# A nanobody against methylated-DNA--protein-cysteine methyltransferase

The binder covers an alanine-rich helix near the target's N-terminus, the loop that follows it, and a neighbouring loop from later in the chain. Small nonpolar side chains fill the middle of this surface, and charged residues line its rim. The target is a methylated-DNA--protein-cysteine methyltransferase from the Terrabacteria group, or possibly one domain of it, and the binder is a 116-residue nanobody. All structures and binding changes here are predictions of a computational model, not observations.

Target sequence: MDGAGFQGRVAAAVAAIPPGTVSTYGEVAVEAGFTTGASRAVGNVLQRVEGLPWWRVVTASGRLVPGLEERHAQLLRAEGVALSAGRVGLPGARRPASSARPPAGEHR

Starting nanobody: EVQLVESGGGQVETGGSLRLSCQASGSVSSIRVIAWFRQRPGKEREFVATIRAADGSTTYGSSVKGRFTISRDNAKSTVYLQMNSLKPEDTAVYYCYALRRGSGSWGQGTQVTVSS

Backbone model:
Amino acid sequence: MDGAGFQGRVAAAVAAIPPGTVSTYGEVAVEAGFTTGASRAVGNVLQRVEGLPWWRVVTASGRLVPGLEERHAQLLRAEGVALSAGRVGLPGARRPASSARPPAGEHR
Amino acid sequence: EVQLVESGGGQVETGGSLRLSCQASGSVSSIRVIAWFRQRPGKEREFVATIRAADGSTTYGSSVKGRFTISRDNAKSTVYLQMNSLKPEDTAVYYCYALRRGSGSWGQGTQVTVSS
Repeated sequence: MDGAGFQGRVAAAVAAIPPGTVSTYGEVAVEAGFTTGASRAVGNVLQRVEGLPWWRVVTASGRLVPGLEERHAQLLRAEGVALSAGRVGLPGARRPASSARPPAGEHR
Repeated sequence: EVQLVESGGGQVETGGSLRLSCQASGSVSSIRVIAWFRQRPGKEREFVATIRAADGSTTYGSSVKGRFTISRDNAKSTVYLQMNSLKPEDTAVYYCYALRRGSGSWGQGTQVTVSS
């Protein structure tokens, strides 16, 4: 795999994440034209290309970088991103319990 | 395919300003992001600024935020980088980059030299 081509695509995808928003490693990989297996390679680019907004990238479950959670959270809060239980809430998260079938037919 | 041509580089004194241009041609409607990167002597490439095609939202690297402004003229398929309050540390080759779904294109680069 050509590292220079991959690095440019990932770097541009990450760099374009607006302040106050986040993307997942998988979303960045897809934007860069790769599959699920490229999430580690996204992390490598974040370490190599200077100045990228790495704090705007989280896991699919909204988890922050292990070992850096407090700094990561501070950067996100400074941009107005809300955290709940140390995680960022993401679209497509598990549906609320209200999406489950009701246990009794008479209740609405 | 997309081709990018940068222009506007040159020599300027500390505190001065320059405006770089990145003109895109080819499949320009496929571009999702235009980005500026720079490579300072002996350093890895550094993110400078982006603009998204879909909504025009912009992002900046911390070393240039507040001094550089990225903007776009869709009618001319051109993205600009206005560089103000230039410092010797801004001396670099500046590259325009176009991200498309699954691919990307670099421009040839334009030299910016900031003298003290």

Residues are numbered sequentially along each chain, not by an antibody scheme. Every edit is in the nanobody, and each mutant is built on the best design so far and compared with it.

## The CDRs along the alanine-rich helix

Were the binder to take on R52N/L99A, the predicted result would be about the same binding, so the starting design stays. In that design, Arg52 of CDR2 lies against the target's Ala16 and Pro18, while Leu99 of CDR3 rests on the target's Arg9, Ala12, Ala13 and Glu31. The shorter replacements reach much less: Asn52 only grazes Pro18, and Ala99 only grazes Ala16.

The nanobody also shifts, and its Thr50 and Thr59 lose their hydrogen bonds to the backbone of the target's Ala15. In exchange, framework Phe37 meets the target's Ala12 and framework Glu44 hydrogen-bonds to the target's Gln7. These gains may offset the losses, so the result does not show that either original side chain is dispensable.

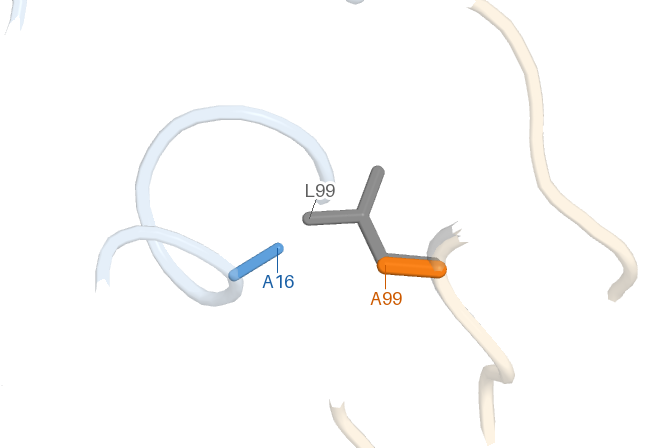
L99A near the target's Ala16, with the old binder laid onto the new pose; in the close-ups the old side chain is gray, the new one orange and the target's residues blue. Each close-up shows one of several predicted models, with close polar atoms joined by dashes; a bond that most other predictions lack is treated as absent in the text.

Our model suggests that V33P hinders recognition of the target, and the edit is dropped. Val33 in CDR1 makes a nonpolar contact with the target's Ala16, whereas the proline mutant cannot be placed reliably on the target. Proline restricts the backbone and removes an amide hydrogen, so it may distort this end of CDR1.

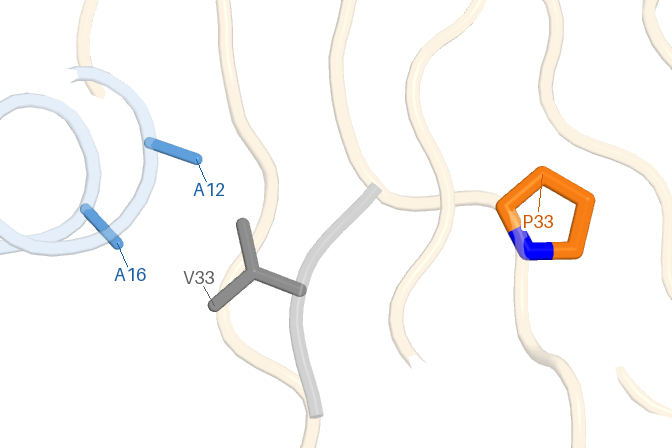
V33P with the target's Ala12 and Ala16, the mutant laid onto the earlier design's pose.

What S103Y is predicted to do to binding is weaken it, so Ser103 stays for now. This CDR3 serine only brushes the target's Arg9, and with tyrosine there the model finds no dependable arrangement of the complex. A large ring may be hard to accommodate in this part of the loop.

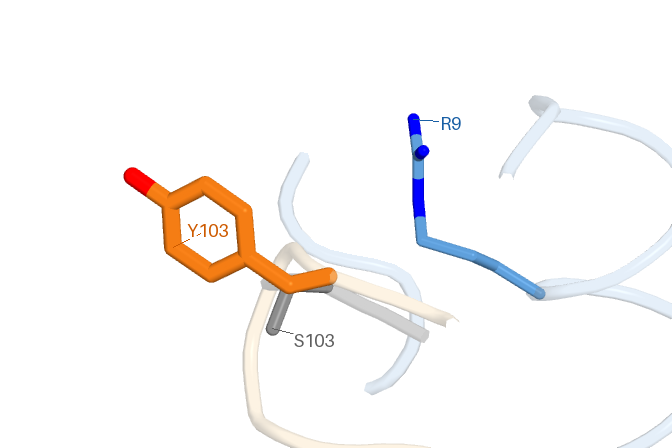
S103Y beside the target's Arg9.

## The rim at Arg56 and the helix around Arg9

Relative to the best design so far, T59D/G102K strengthens the predicted association with the target, and both edits are carried forward. Thr59 in CDR2 gives up its contacts with the target's Ala15 and Ala16, including the backbone hydrogen bond, and Asp59 instead forms a salt bridge with the target's Arg56. In CDR3, Gly102 only skims the target's Arg9, Glu31, Ala32 and Gly33, whereas Lys102 lies against Gly33.

The binder's Arg52 gains hydrogen bonds to the backbone of the target's Ala15 and Ile17, though it also comes close to the like-charged Arg56. The binder's Thr50 loses its hydrogen bond to Ala15 and its contact with Ala16, and Leu99 leaves the target's Arg9. Pairing an acid with Arg56 is a plausible source of the gain, but the two edits arrive together and neither can be credited alone.

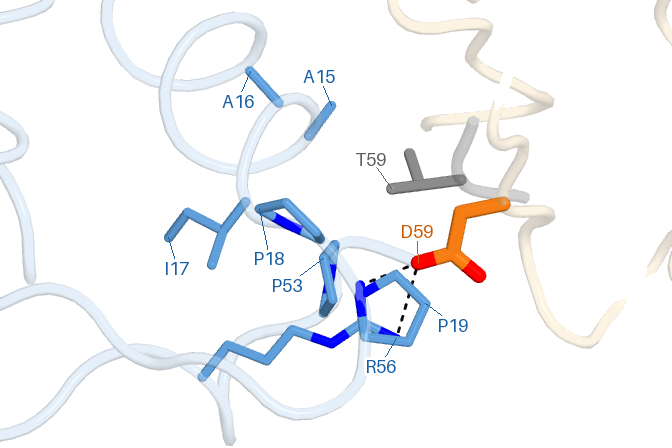
T59D with the target's Ala15, Ala16, Ile17, Pro18, Pro19, Pro53 and Arg56.

Taken on its own, Y97W appears in the model to disfavor binding strongly, and it is not kept. Tyr97, at the base of CDR3, lies on the target's Arg9 and Ala12. The tryptophan mutant yields no trustworthy complex. A flat ring suits this stretch of helix, but the larger indole may not fit the same space.

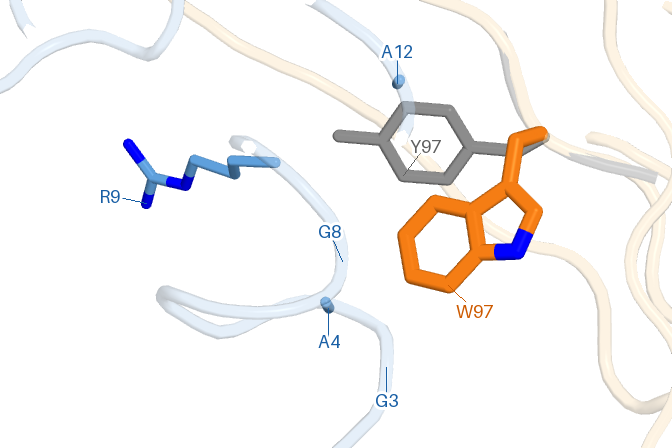
Y97W with the target's Gly3, Ala4, Gly8, Arg9 and Ala12.

When S103G is introduced into the best design so far, predicted binding improves, and the glycine is carried forward. Like the serine, Gly103 has only a glancing contact with the target's Arg9. The differences lie nearby: the binder's Leu99 regains Arg9, while Lys102 comes away from the target's Gly33. Glycine may let CDR3 settle more comfortably against the helix, which would also fit the result with tyrosine at this position.

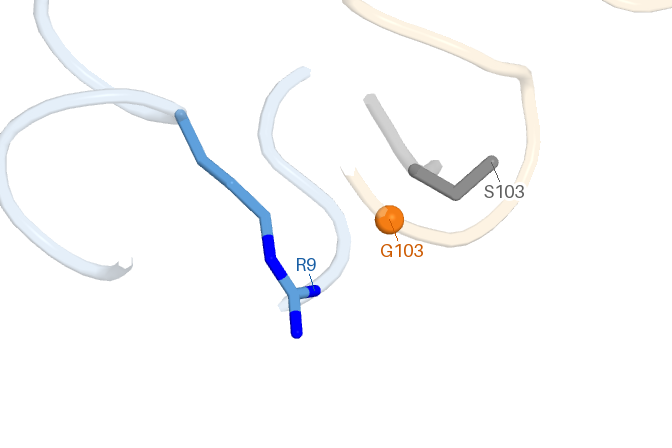
S103G beside the target's Arg9.

## The helix face from Gly8 to Ala16

Were the binder to take on T50Y, the expected result would be a large loss of binding, so the edit is rejected. Thr50 in CDR2 sits against the target's Ala15, and the tyrosine mutant has no well-defined position on the target. A compact side chain facing an alanine brings the two backbones close, probably leaving little room for a ring.

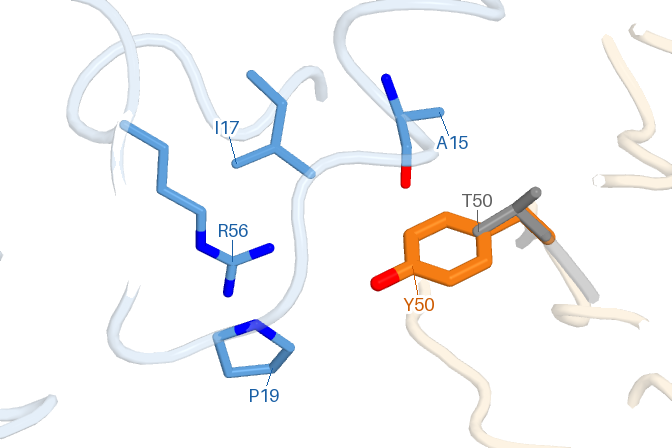
T50Y with the target's Ala15, Ile17, Pro19 and Arg56.

Our model suggests that R32K/Y97E greatly hinders recognition of the target, and neither edit is kept. In CDR1, Lys32 preserves the salt bridge that Arg32 makes with the target's Glu31. Tyr97 at this stage covers the target's Gly8, Arg9 and Ala12 and hydrogen-bonds to the backbone of Arg9, but Glu97 retains only the Gly8 contact. The binder's Leu99 also trades Arg9 for Glu31.

Glu97 forms no salt bridge with Arg9, a reminder that a nearby opposite charge does not guarantee one. The lost tyrosine contacts are the likelier cause of the decline, although a contribution from R32K cannot be excluded.

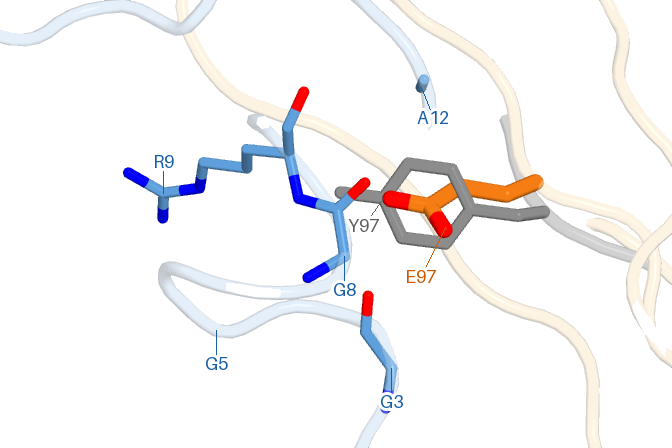
Y97E with the target's Gly3, Gly5, Gly8, Arg9 and Ala12.

What T50P does to binding in the model is weaken it sharply, so Thr50 stays. Pro50 still meets the target's Ala15, and the losses appear in the framework. The binder's Phe37 leaves the target's Val49, and its Arg45 loses a backbone-to-backbone hydrogen bond with the target's Glu50. Proline may disturb the strand leading into CDR2 enough to loosen the framework's hold on that loop of the target.

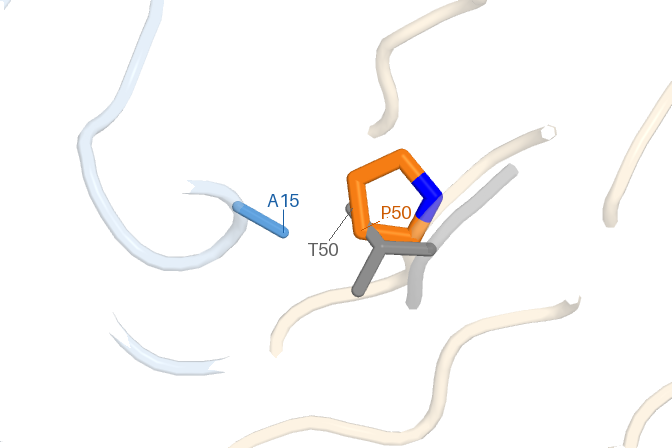
T50P against the target's Ala15.

Relative to the best design so far, D59T/L99F greatly weakens the computed association, and the pair is discarded. Restoring Thr59 removes the salt bridge with the target's Arg56 and leaves only a faint contact with the target's Gly51. Leu99 covers the target's Arg9, Ala12 and Ala13, whereas Phe99 lies on Ala13, Ala16 and Glu31.

The whole nanobody shifts. Its Phe37 loses the target's Val49, and its Arg45 and Glu46 lose their contacts with the target's Glu50. The missing charge pair, the bulkier ring or both could be responsible.

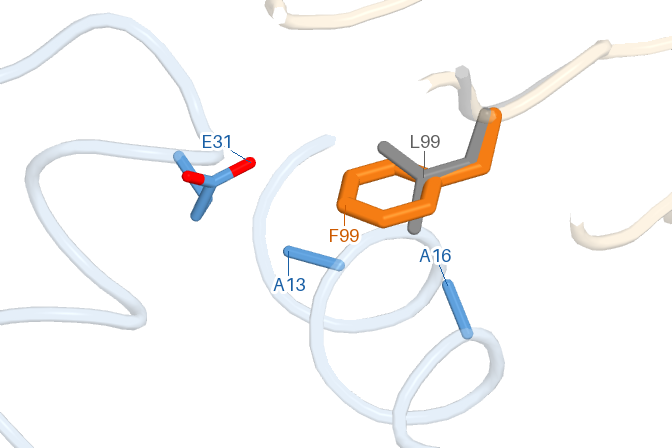
L99F with the target's Ala13, Ala16 and Glu31, the old binder laid onto the new pose.

## The base of CDR3 and the CDR1 and CDR2 contacts

Taken on its own in the design that now carries Gly103, Y97W appears to disfavor predicted binding strongly and is again rejected. Tyr97 here contacts the target's Gly8, Arg9 and Ala12 and bonds to the Arg9 backbone, while the tryptophan mutant cannot be positioned with any certainty. Whatever freedom Gly103 gives the loop, it does not seem to make room for an indole.

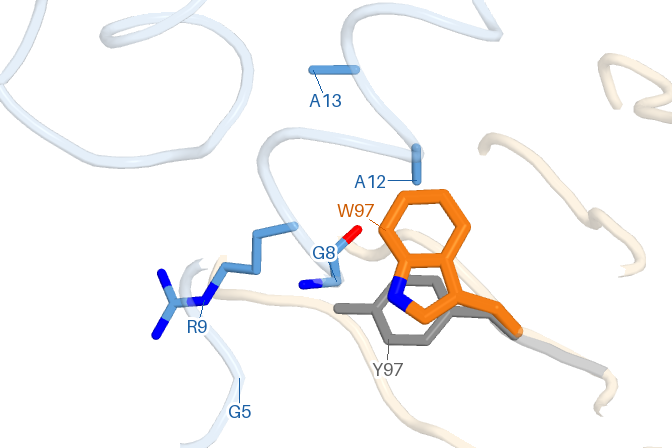
Y97W with the target's Gly5, Gly8, Arg9, Ala12 and Ala13, the mutant laid onto the earlier design's pose.

When R32Y/T50Y is introduced, predicted binding declines steeply, and both edits are dropped. Tyrosine cannot reproduce the salt bridge from Arg32 to the target's Glu31, and it is much bulkier than the Thr50 that faces the target's Ala15. No reliable complex emerges. Because T50Y alone already gives a large predicted loss, this mutant says little about position 32.

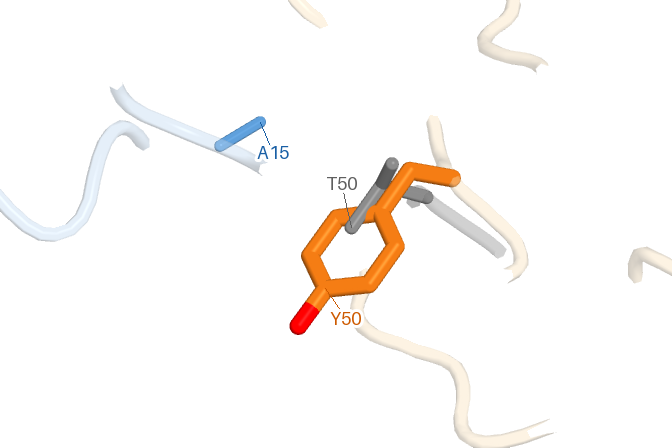
T50Y at the target's Ala15.

Were the binder to take on R52Y, the modelled result would be a large loss of binding, so Arg52 remains. The arginine lies along the target's Ala16 and Pro18 and hydrogen-bonds to the backbone of Ala15, Ala16 and Ile17. Tyrosine would remove the positive charge near the target's Arg56, yet the mutant finds no convincing placement.

Carbonyls exposed at the end of a helix suit a flexible hydrogen-bond donor, and a rigid ring probably cannot serve them as well. Asparagine is tolerated here in the earlier R52N/L99A mutant, but in a shifted pose and on a different background.

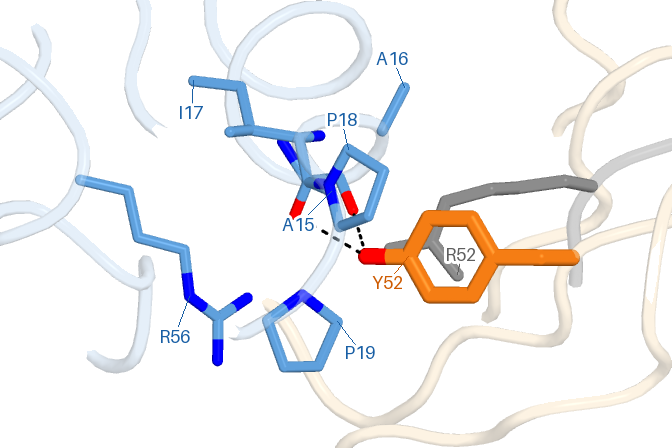
R52Y with the target's Ala15, Ala16, Ile17, Pro18, Pro19 and Arg56.

Our model suggests that Y97F/L99I severely hinders recognition of the target, and the pair is set aside. Phe97 lacks the hydroxyl with which Tyr97 can bond to the backbone of the target's Arg9. Ile99 branches closer to the main chain than Leu99, changing the shape offered to the target's Arg9, Ala12 and Ala13. The mutant's placement is too uncertain to show which change matters, but even conservative edits seem costly when made together here.

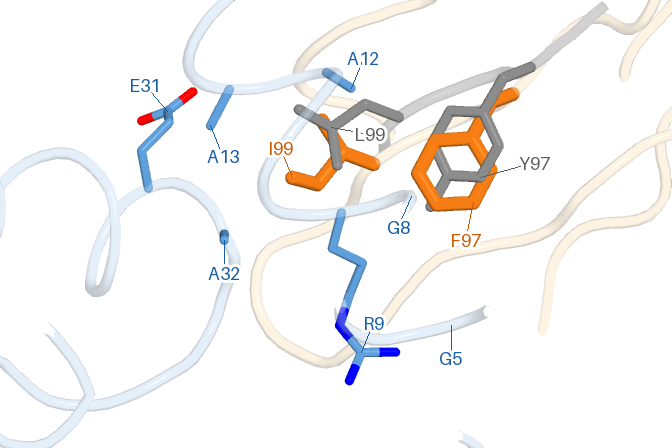
Y97F/L99I with the target's Gly5, Gly8, Arg9, Ala12, Ala13, Glu31 and Ala32.

What T50S is expected to do to binding is weaken it greatly, so it is not adopted. Serine keeps the hydroxyl of Thr50 but lacks its methyl group, and the model cannot settle on a complex. The methyl may help fill the space against the target's Ala15 or steady the strand. Together with tyrosine and proline, this points to a narrow requirement for shape at position 50.

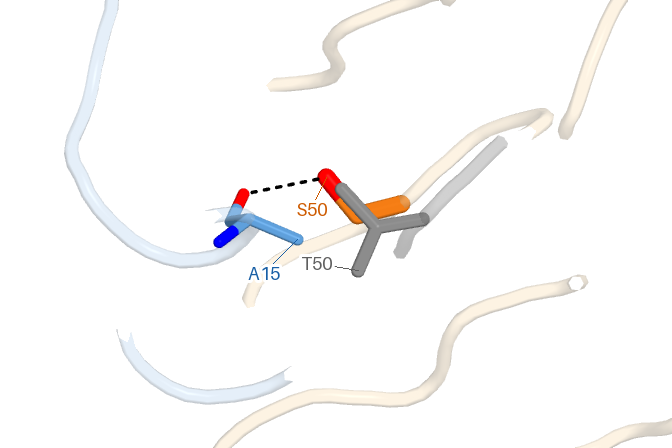
T50S at the target's Ala15.

## The CDR3 loop and the contacts at Ala15 and Ala16

Relative to the best design so far, G103A greatly weakens the predicted association, and Gly103 stays. Both residues make only slight contact with the target's Arg9. With alanine, the binder's Lys102 returns to the target's Gly33, but Tyr97 loses its hydrogen bond to the Arg9 backbone and Leu99 also loses Arg9. This largely reverses the changes seen with S103G, suggesting that even a small side chain at 103 hampers the seating of CDR3 on the helix.

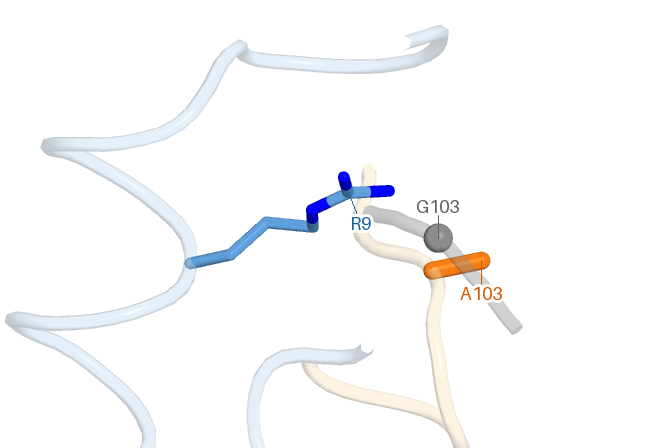
G103A beside the target's Arg9.

Taken together, the edits V33G/T50V appear in the model to disfavor binding, and neither is retained. Gly33 of the binder has no lasting contact to replace that of Val33 with the target's Ala16. Val50, though similar in shape to threonine, only skims the target's Ala15.

The binder's Phe37 trades the target's Val49 for Ala12, its Glu44 bonds to Gln7, and its Leu99 reaches Ala16. Meanwhile Arg45 loses its backbone bond to the target's Glu50, and Tyr97 leaves Gly8. The new contacts apparently do not repay the lost ones, and the cost cannot be divided between the edits.

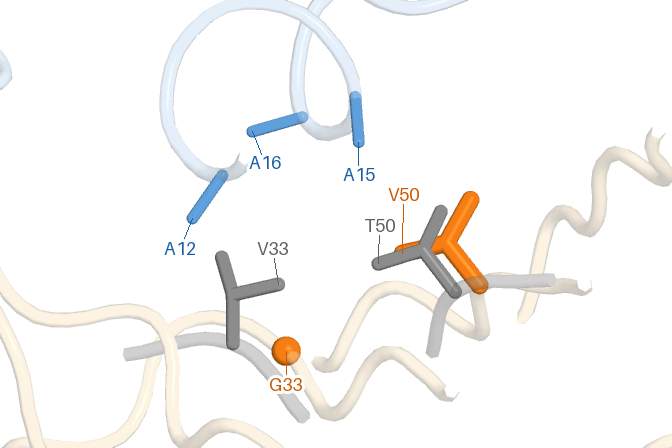
V33G/T50V with the target's Ala12, Ala15 and Ala16.

When R100E is introduced into the best design so far, computed binding improves, and the edit is kept. Neither Arg100 nor Glu100 in CDR3 makes a persistent contact with the target, so the contacts do not explain the gain. Reversing the charge could alter the loop's shape or its longer-range electrostatics, but that is conjecture.

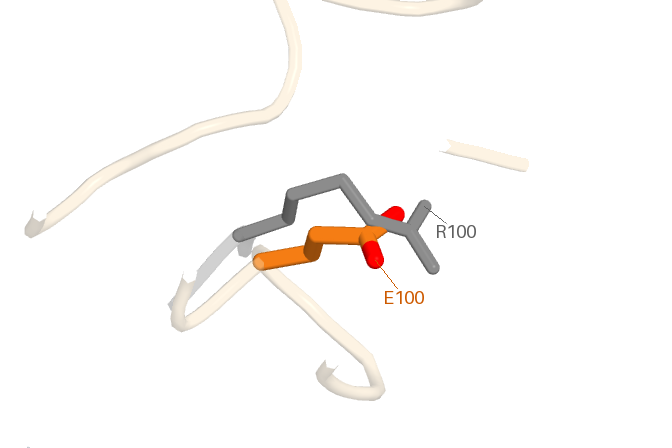
R100E, with no target residue close enough to be drawn.

## The resulting complex

The best design overall carries T59D/R100E/G102K/S103G. It is predicted to bind far better than the starting nanobody, and its interface is modelled with confidence.

Final nanobody: EVQLVESGGGQVETGGSLRLSCQASGSVSSIRVIAWFRQRPGKEREFVATIRAADGSTDYGSSVKGRFTISRDNAKSTVYLQMNSLKPEDTAVYYCYALERKGGSWGQGTQVTVSS

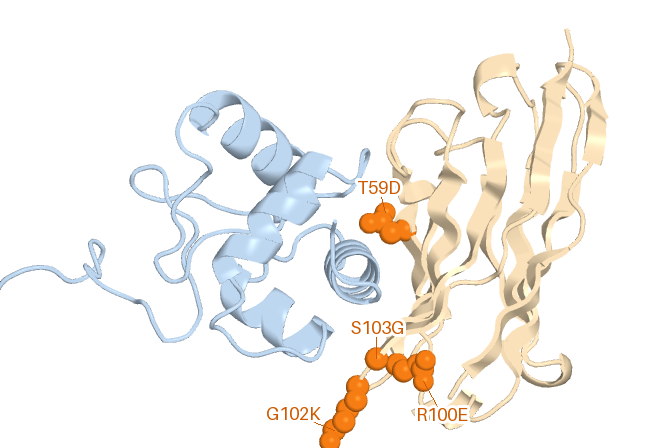
The whole final complex, with the target pale blue, the binder pale orange and the side chains that differ from the start as orange spheres.

## What the target wants from a binder

Along the alanine-rich helix, the predictions favor closely fitted side chains. The binder's Tyr97 covers the target's Gly8, Arg9 and Ala12 and bonds to the Arg9 backbone, with Leu99 beside it on Arg9, Ala12 and Ala13. Compact, branched Thr50 and Val33 meet the target's Ala15 and Ala16. At the end of the helix, a long donor suits position 52, where arginine bonds to the backbone of Ala16 and Ile17.

At the rim, the favored design offers complementary charges: Arg32 to the target's Glu31, Asp59 to Arg56, and framework Arg40 to Glu50. The framework carries much of the remaining interface. Phe37 covers the target's Ala11 and Val49, Phe47 covers Ala15, Gly51 and Leu52, and Trp106 rests on Gly8, while the backbones of Arg45 and Phe47 bond to that of Glu50. These framework positions are not edited here, but several mutants with weaker predicted binding lose the Val49 and Arg45 contacts.

Within CDR3, the predictions favor glycine at 103 and, for unclear reasons, glutamate over arginine at 100. Lys102 is retained without evidence of a separate benefit. The things to avoid are proline at 33 or 50, tyrosine at 50 or 52, serine at 50, tryptophan or other departures from tyrosine at 97, and a side chain at 103.